# Substitutions in a nanobody against a bacterial VOC family protein

The target is a bacterial protein of the vicinal oxygen chelate (VOC) family. Its binding site spans a helix and the neighbouring strands, mixing hydrophobic side chains, charged groups and accessible backbone.

Target sequence: MLTISHIDHIVLTVRDIPVTLEFYARVLGMYAIQFNGKDGMKRVALTFGSQKINLHESGKEIKPSAENVIPGSVDLCLITEIELGQAMDYVRGCNVEIIDGPVERTGATGKLLSFYIRDPDLNLIEIANQI

Starting nanobody: QVQLVESGGGSVQAGGSLRLSCAASGQTDDLLIVGWFRQAPGKEREGVAALLPEFGRTYYADSVKGRFTVSLDNAKNTVYLQMNSLKPEDTALYYCAAGLILRVGALPPGSYKYWGQGTQVTVSA

The two are predicted to dock like this:
Amino acid sequence: MLTISHIDHIVLTVRDIPVTLEFYARVLGMYAIQFNGKDGMKRVALTFGSQKINLHESGKEIKPSAENVIPGSVDLCLITEIELGQAMDYVRGCNVEIIDGPVERTGATGKLLSFYIRDPDLNLIEIANQI
Amino acid sequence: QVQLVESGGGSVQAGGSLRLSCAASGQTDDLLIVGWFRQAPGKEREGVAALLPEFGRTYYADSVKGRFTVSLDNAKNTVYLQMNSLKPEDTALYYCAAGLILRVGALPPGSYKYWGQGTQVTVSA
């Protein structure tokens, strides 16, 4: 029987890779890195903790790809250990609008206290504490 | 293991131009960002201009926007800073810098691991 233990990474397809890199690094504290892909082409990822998000430029997708590769179609939840009020203050200081929250949500391992923002492609980003 | 060597600094009168060069050697293929910083006497080091080599995206401090241009010659592994319409307040020690990661943004120094020794630019009134 096949068994999956965890997600290793996901791919975001974005309109402008530099714009996305700068946003996720400045607002969410992620690190952008560059690496060589299978075809010898340079690839870019956002790293955080022990995970990563690979970036593809819309219109230049690396095949095989998702069927409907649309910037702005992603909805994801990110956990922070920073107290949520302080996280919200930081995000506001970055001139990023908080579109909802703080609100309670159900997470994979228990309750979350969350707020929501949009990234440059209008993906929905939930930022949460586990409670 | 990246080495950066600046050149092209000097003295010029206000309104003049200078072109700084930064020759990069070593393992340059992995550089995500290259940039120019400056430090005037009694002031903190500030980011002036930056470029993402793979994307050609450029960034400029508001104080130099429209006057300075950063560019890259991949064949020569050389980053340039063209400085036009120079002002006395542009007087500083100019540093070339490069990094493997992008943190916080392109102009703050946190993304930069490798630094040159600097080249002096002096603009007289």

Numbering runs sequentially along each chain and follows no antibody scheme. Every structure here, and every gain, loss or lack of change, is computed rather than measured.

At the start, the nanobody's CDR1 meets target A32, Q34 and K42. CDR2 covers helix residues I17 and P18 and reaches strand residues K42 and V44. In CDR3, L102 touches target L21 and forms a backbone hydrogen bond with A32, while R103 rests on target Y31. All substitutions are in the nanobody, and each candidate is built from and compared with the current lead, initially this starting design.

## L32Y and L52F

What happens when L32 in CDR1 and L52 in CDR2 both become aromatic?

Result: The pair is predicted to diminish binding sharply. In the lead, L32 lies against target A32 and Q34, and L52 against P18, but the candidate cannot be placed reliably on the target. The rings may crowd the interface, though neither can be blamed individually.

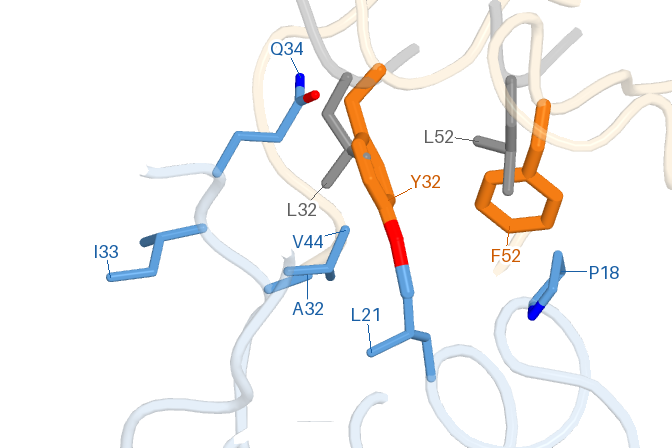
L32Y and L52F near target P18, L21, A32 and Q34, with old side chains gray, new ones orange and target residues blue. Here and below, any dashes link polar atoms that lie close in one sampled model; the text counts only contacts that most of the models share.

## F55E and R103K

How does an acid at CDR2 position 55 fare alongside lysine at CDR3 position 103?

Result: This candidate is predicted to be very harmful. F55 normally covers target I17, P18 and V44, and R103 leans on Y31; now no dependable complex emerges. Lysine keeps the positive charge, whereas glutamate puts a charge against a hydrophobic patch, making it the likelier cause.

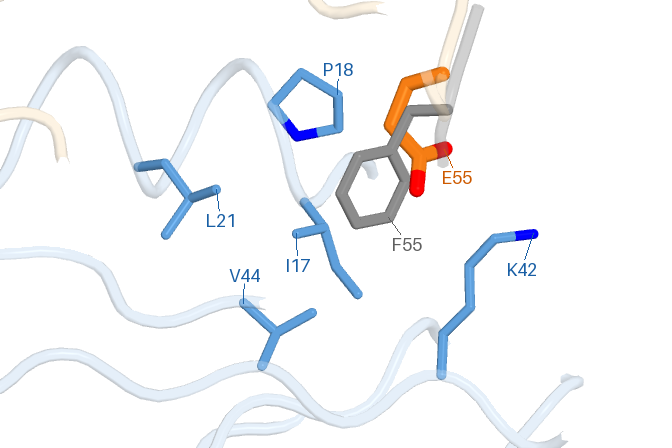
F55E beside target I17, P18, L21 and V44.

## F55L

What does leucine do in place of F55?

Result: F55L is predicted to diminish binding greatly, and the nanobody's position becomes uncertain. Leucine is also hydrophobic, so the patch formed by target I17, P18 and V44 seems to need the size or flat face of the ring.

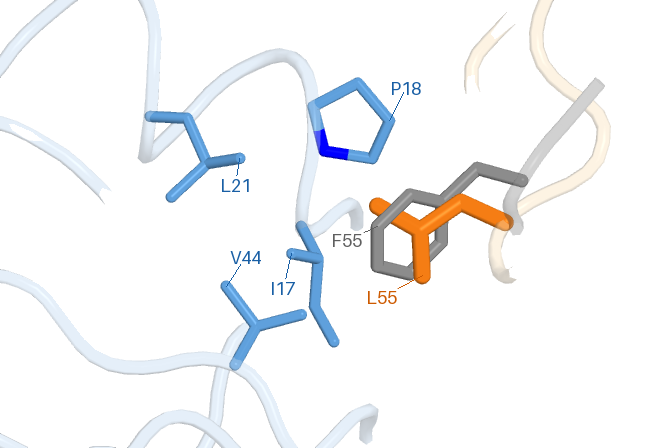
F55L with target I17, P18, L21 and V44.

## D29G, L32T, V104I and G105N

What follows from changing two residues each in CDR1 and CDR3?

Result: Together they are predicted to be very harmful, leaving no trustworthy binding mode. In the lead, D29 makes a backbone hydrogen bond to target K42 and L32 contacts A32 and Q34, while V104 and G105 contribute little contact. Lost packing or altered loop shape could be responsible.

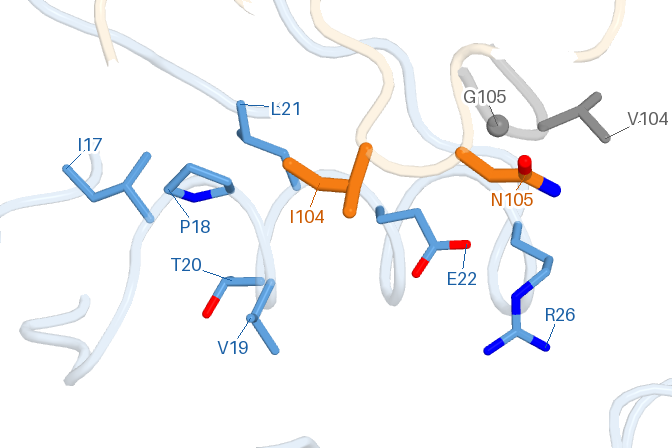
V104I and G105N, overlaid on the earlier design's pose, near target P18, L21, E22 and R26.

## F55E

What does glutamate at 55 do when R103 is left alone?

Result: On its own, F55E is predicted to diminish binding severely, again without a reliable placement. It is therefore enough to explain the outcome of the earlier pair. A carboxylate probably pays heavily for shedding water against target I17, P18 and V44.

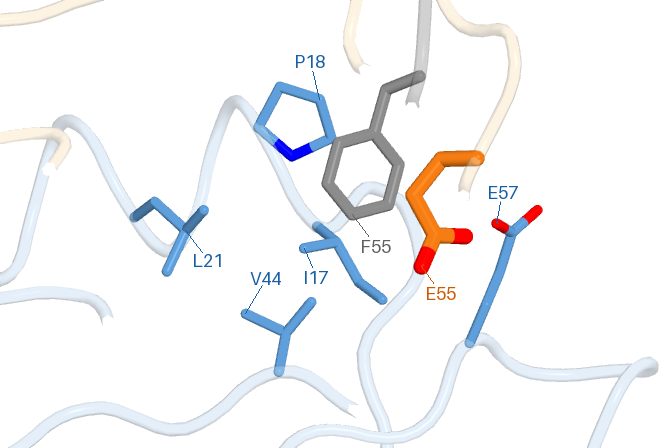
F55E among target I17, P18, L21 and V44.

## I101G

What if CDR3 position 101 gives up its side chain?

Result: I101G is predicted to boost binding and becomes the current lead. Isoleucine only grazes target Y31, A32 and I33, and glycine still grazes Y31 and A32. Nearby, nanobody L102 gains contact with target A25, although L31 loses its backbone hydrogen bond to Q34. Removing a branched side chain may let the loop settle more comfortably.

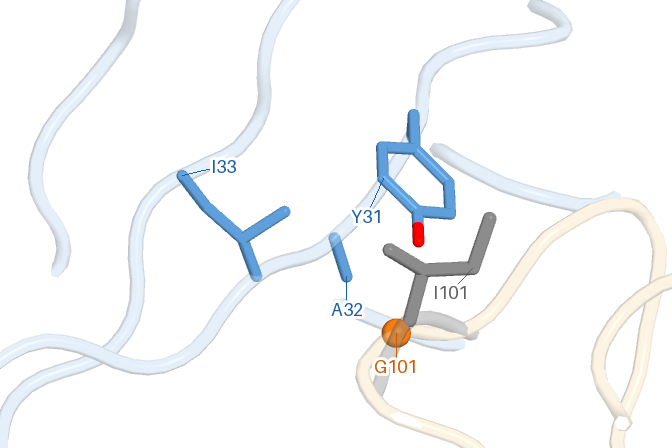
I101G next to target Y31, A32 and I33.

## L32F and E54L

How do phenylalanine at CDR1 position 32 and leucine at CDR2 position 54 perform together?

Result: The pair is predicted to be helpful and is carried forward. F32 keeps leucine's contacts with target A32 and Q34 and adds L21 and I33, bridging strand and helix. L54 lies along target K42, as the glutamate did. Nanobody F55 gains L21, while L52 loses P18. Broader hydrophobic coverage is a plausible reason, but the credit cannot be divided.

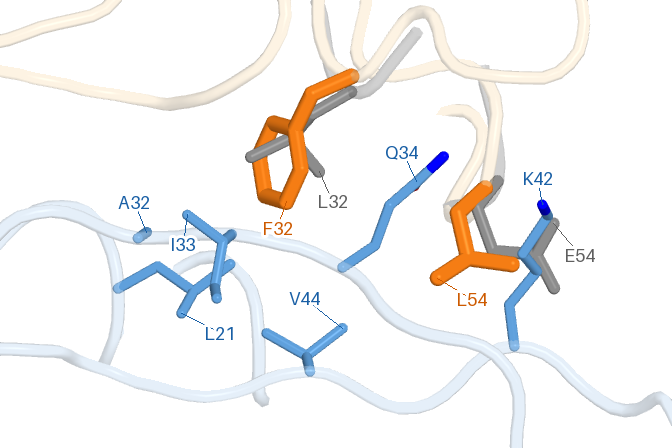
L32F and E54L with target L21, A32, I33, Q34 and K42.

## D29N, F32Y, F55L and R103L

What is the effect of these substitutions across all three loops?

Result: They are predicted to be very harmful, with no convincing complex. They alter the D29 salt bridge to target K42, both phenylalanines that touch L21, and the arginine resting on Y31. F55L, damaging by itself earlier, may be sufficient, so little can be concluded about the others.

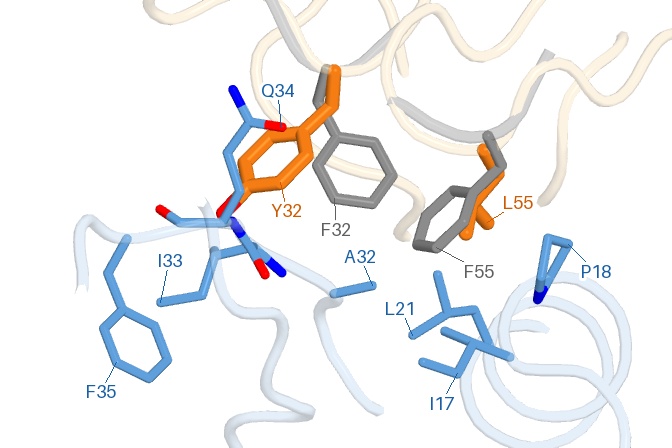
F32Y and F55L, overlaid on the earlier design's pose, near target I17, P18, L21, I33 and Q34.

## D29S

What happens when CDR1 position 29 loses its charge?

Result: D29S is predicted to be harmless, but with no gain it is not adopted. The salt bridge to target K42 gives way to a backbone hydrogen bond with the same residue. The charge appears dispensable, perhaps because water competes with an exposed ion pair.

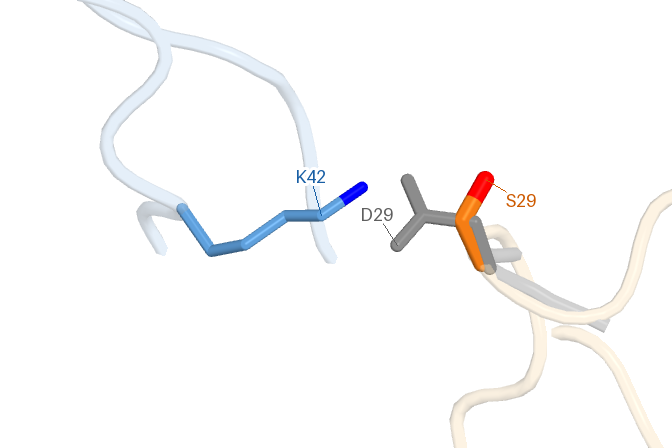
D29S facing target K42.

## V104G

How does glycine compare with valine at CDR3 position 104?

Result: Predicted binding is about the same, and the lead stands. V104 forms a backbone-to-backbone hydrogen bond with target R26, whereas G104 only brushes A25 and R26. Neither that bond nor the valine side chain seems essential.

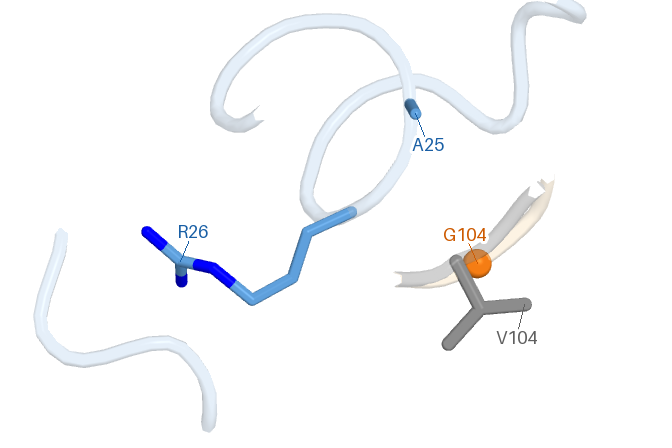
V104G near target A25 and R26.

## L31I, L100F, G101A and V104G

What comes of one CDR1 substitution combined with three in CDR3?

Result: The combination is predicted to diminish binding. Nanobody positions 31, 100 and 101 touch the target strand only lightly before and after, and G104 again lacks the bond to R26. Since V104G alone is neutral, suspicion falls on the others or their interplay, but the contacts do not settle it.

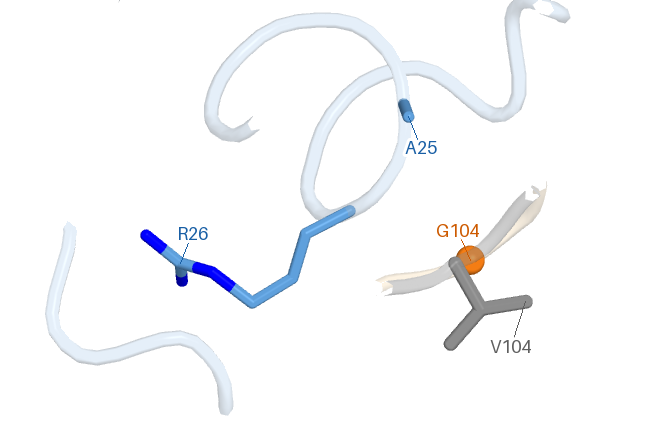
V104G alongside target A25 and R26.

## L31I

What does isoleucine at CDR1 position 31 do by itself?

Result: L31I is predicted to be harmless, and the lead is unchanged. A glancing contact with target Q34 becomes a backbone hydrogen bond without evident benefit. The previous candidate's loss thus probably involves L100F or G101A.

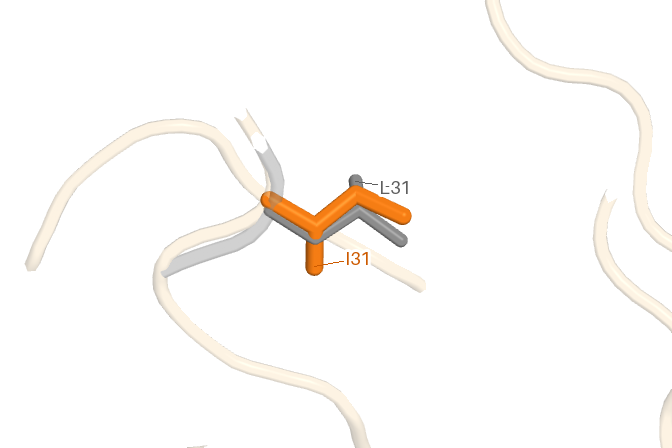
L31I, with no target residue close enough to be drawn.

## F32P and Y59W

How does proline at CDR1 position 32 fare with tryptophan at CDR2 position 59?

Result: This pair is predicted to diminish binding drastically, and no reliable arrangement is found. F32 spans target L21, A32, I33 and Q34, whereas Y59 merely skims P18. Proline removes the aromatic ring and constrains the backbone, so it is the stronger suspect, though it is not tested alone.

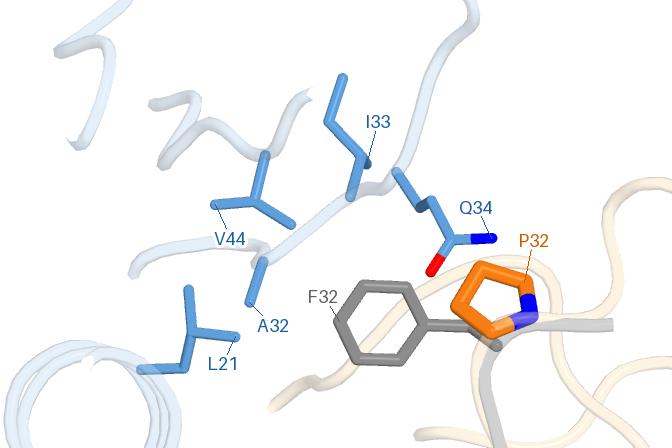
F32P near target L21, A32, I33, Q34 and V44.

## L31I, G99A, V104G and A106V

What happens when L31I and V104G are joined by G99A and A106V in CDR3?

Result: The set is predicted to boost binding and becomes the current lead. I31 still grazes target Q34, A99 makes no lasting contact, and V106 begins to brush E22. The backbone hydrogen bond from position 104 moves from target R26 to A25.

Elsewhere, nanobody F32 reaches V44 and L52 gains P18 and L21, while L102 leaves L21. L31I and V104G are each neutral alone, so G99A, A106V or the combination may reshape CDR3 and seat the other loops better.

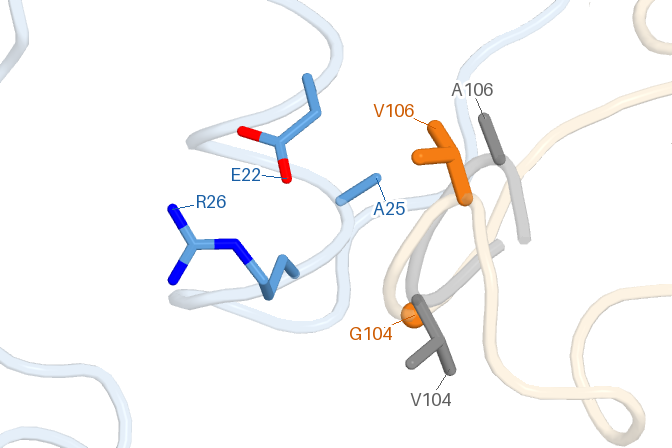
V104G and A106V beside target E22, A25 and R26.

## D29Q, I31A, L54D and R57W

What follows from rearranging the charges in CDR1 and CDR2 while shortening I31?

Result: These substitutions are predicted to be harmful. Q29 loses aspartate's hydrogen bonds to target Q34 and K42 and its K42 salt bridge, though D54 now bonds to Q34 and pairs with K42. A31 stays marginal. W57 covers target I17, P18 and V44 but gives up arginine's salt bridge to D16.

Nanobody F55 shifts off I17 toward Q34, K42 and R43, and L52 loses P18 and L21. Tryptophan may be displacing F55 from its patch, a cost the new polar contacts apparently do not repay.

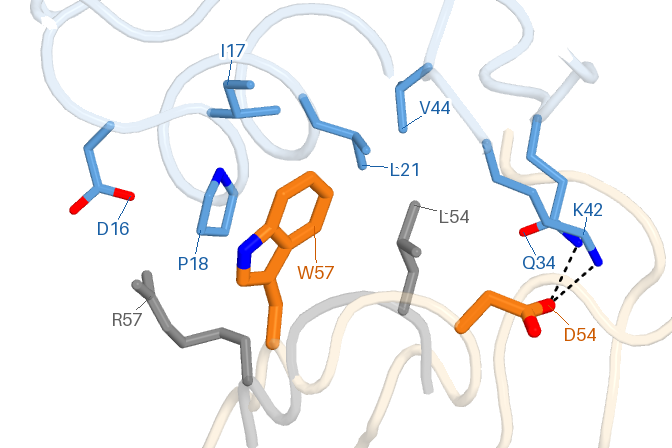
R57W and L54D with target D16, I17, P18, Q34, K42 and V44.

## G101F

What does an aromatic ring do at CDR3 position 101?

Result: G101F is predicted to be harmless, yet it does not replace the lead. Glycine's backbone hydrogen bond to target Y31 is exchanged for packing against that tyrosine, and nanobody R103 gains a hydrogen bond to it. The earlier benefit of glycine may therefore concern isoleucine's branching more than its bulk.

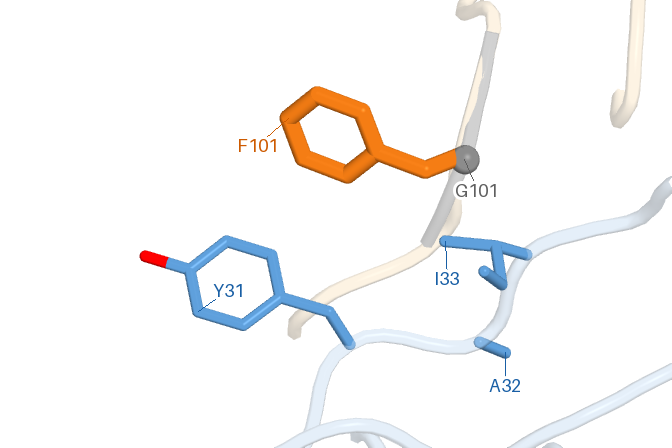
G101F against target Y31, A32 and I33.

## F32M

How does flexible methionine compare with the ring at CDR1 position 32?

Result: F32M leaves predicted binding about level and is not adopted. Methionine keeps target I33 and Q34 but loses L21, A32 and V44. Nanobody D30 gains a salt bridge to K42 and I31 a backbone hydrogen bond to Q34, which may compensate.

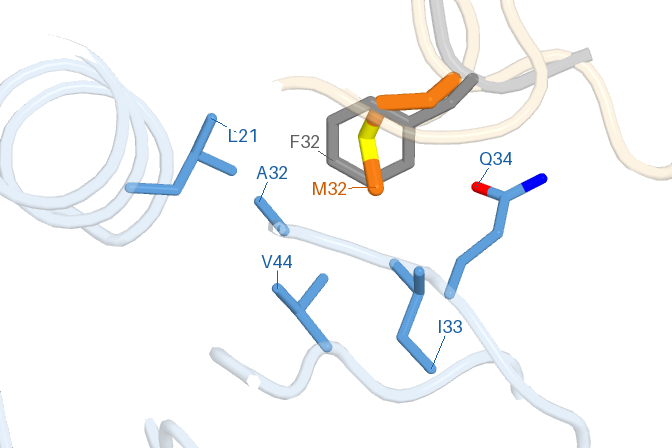
F32M with target L21, A32, I33, Q34 and V44.

## The final design and what the target favors

The best design carries L31I, L32F, E54L, G99A, I101G, V104G and A106V. It is predicted to bind far better than the start, with a confidently modelled interface.

Final nanobody: QVQLVESGGGSVQAGGSLRLSCAASGQTDDIFIVGWFRQAPGKEREGVAALLPLFGRTYYADSVKGRFTVSLDNAKNTVYLQMNSLKPEDTALYYCAAALGLRGGVLPPGSYKYWGQGTQVTVSA

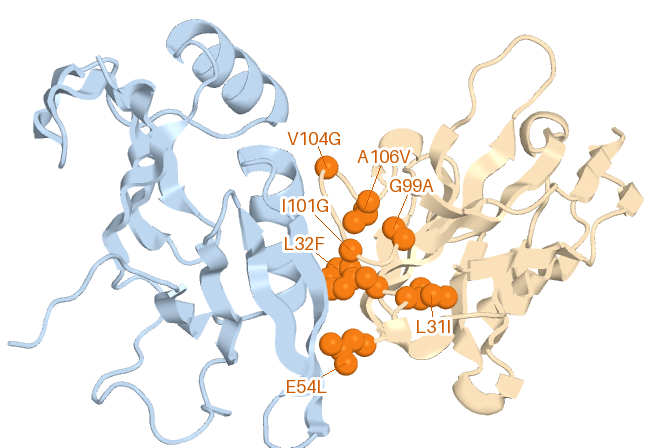
The whole final complex, with the target pale blue, the nanobody pale orange and side chains that differ from the start as orange spheres.

The predictions favor hydrophobic coverage of target I17, P18, L21 and V44. Nanobody F55 is the clearest requirement, supported by L52. Position 32 suits a sizeable nonpolar side chain, with phenylalanine reaching widely and methionine doing about as well.

In CDR3, the modelled interface relies on backbone hydrogen bonds from G101, L102 and G104 to target Y31, A32 and A25, with R103 lying over G29 and Y31. Position 101 accepts glycine or phenylalanine. At the rim, R57 pairs with target D16, and L54 and D29 meet K42, although the charge at 29 appears optional.

The predictions argue most firmly against leucine or glutamate at 55. Tyrosine, threonine or proline at 32 and tryptophan at 57 also call for caution, though they are seen only in combination with other substitutions.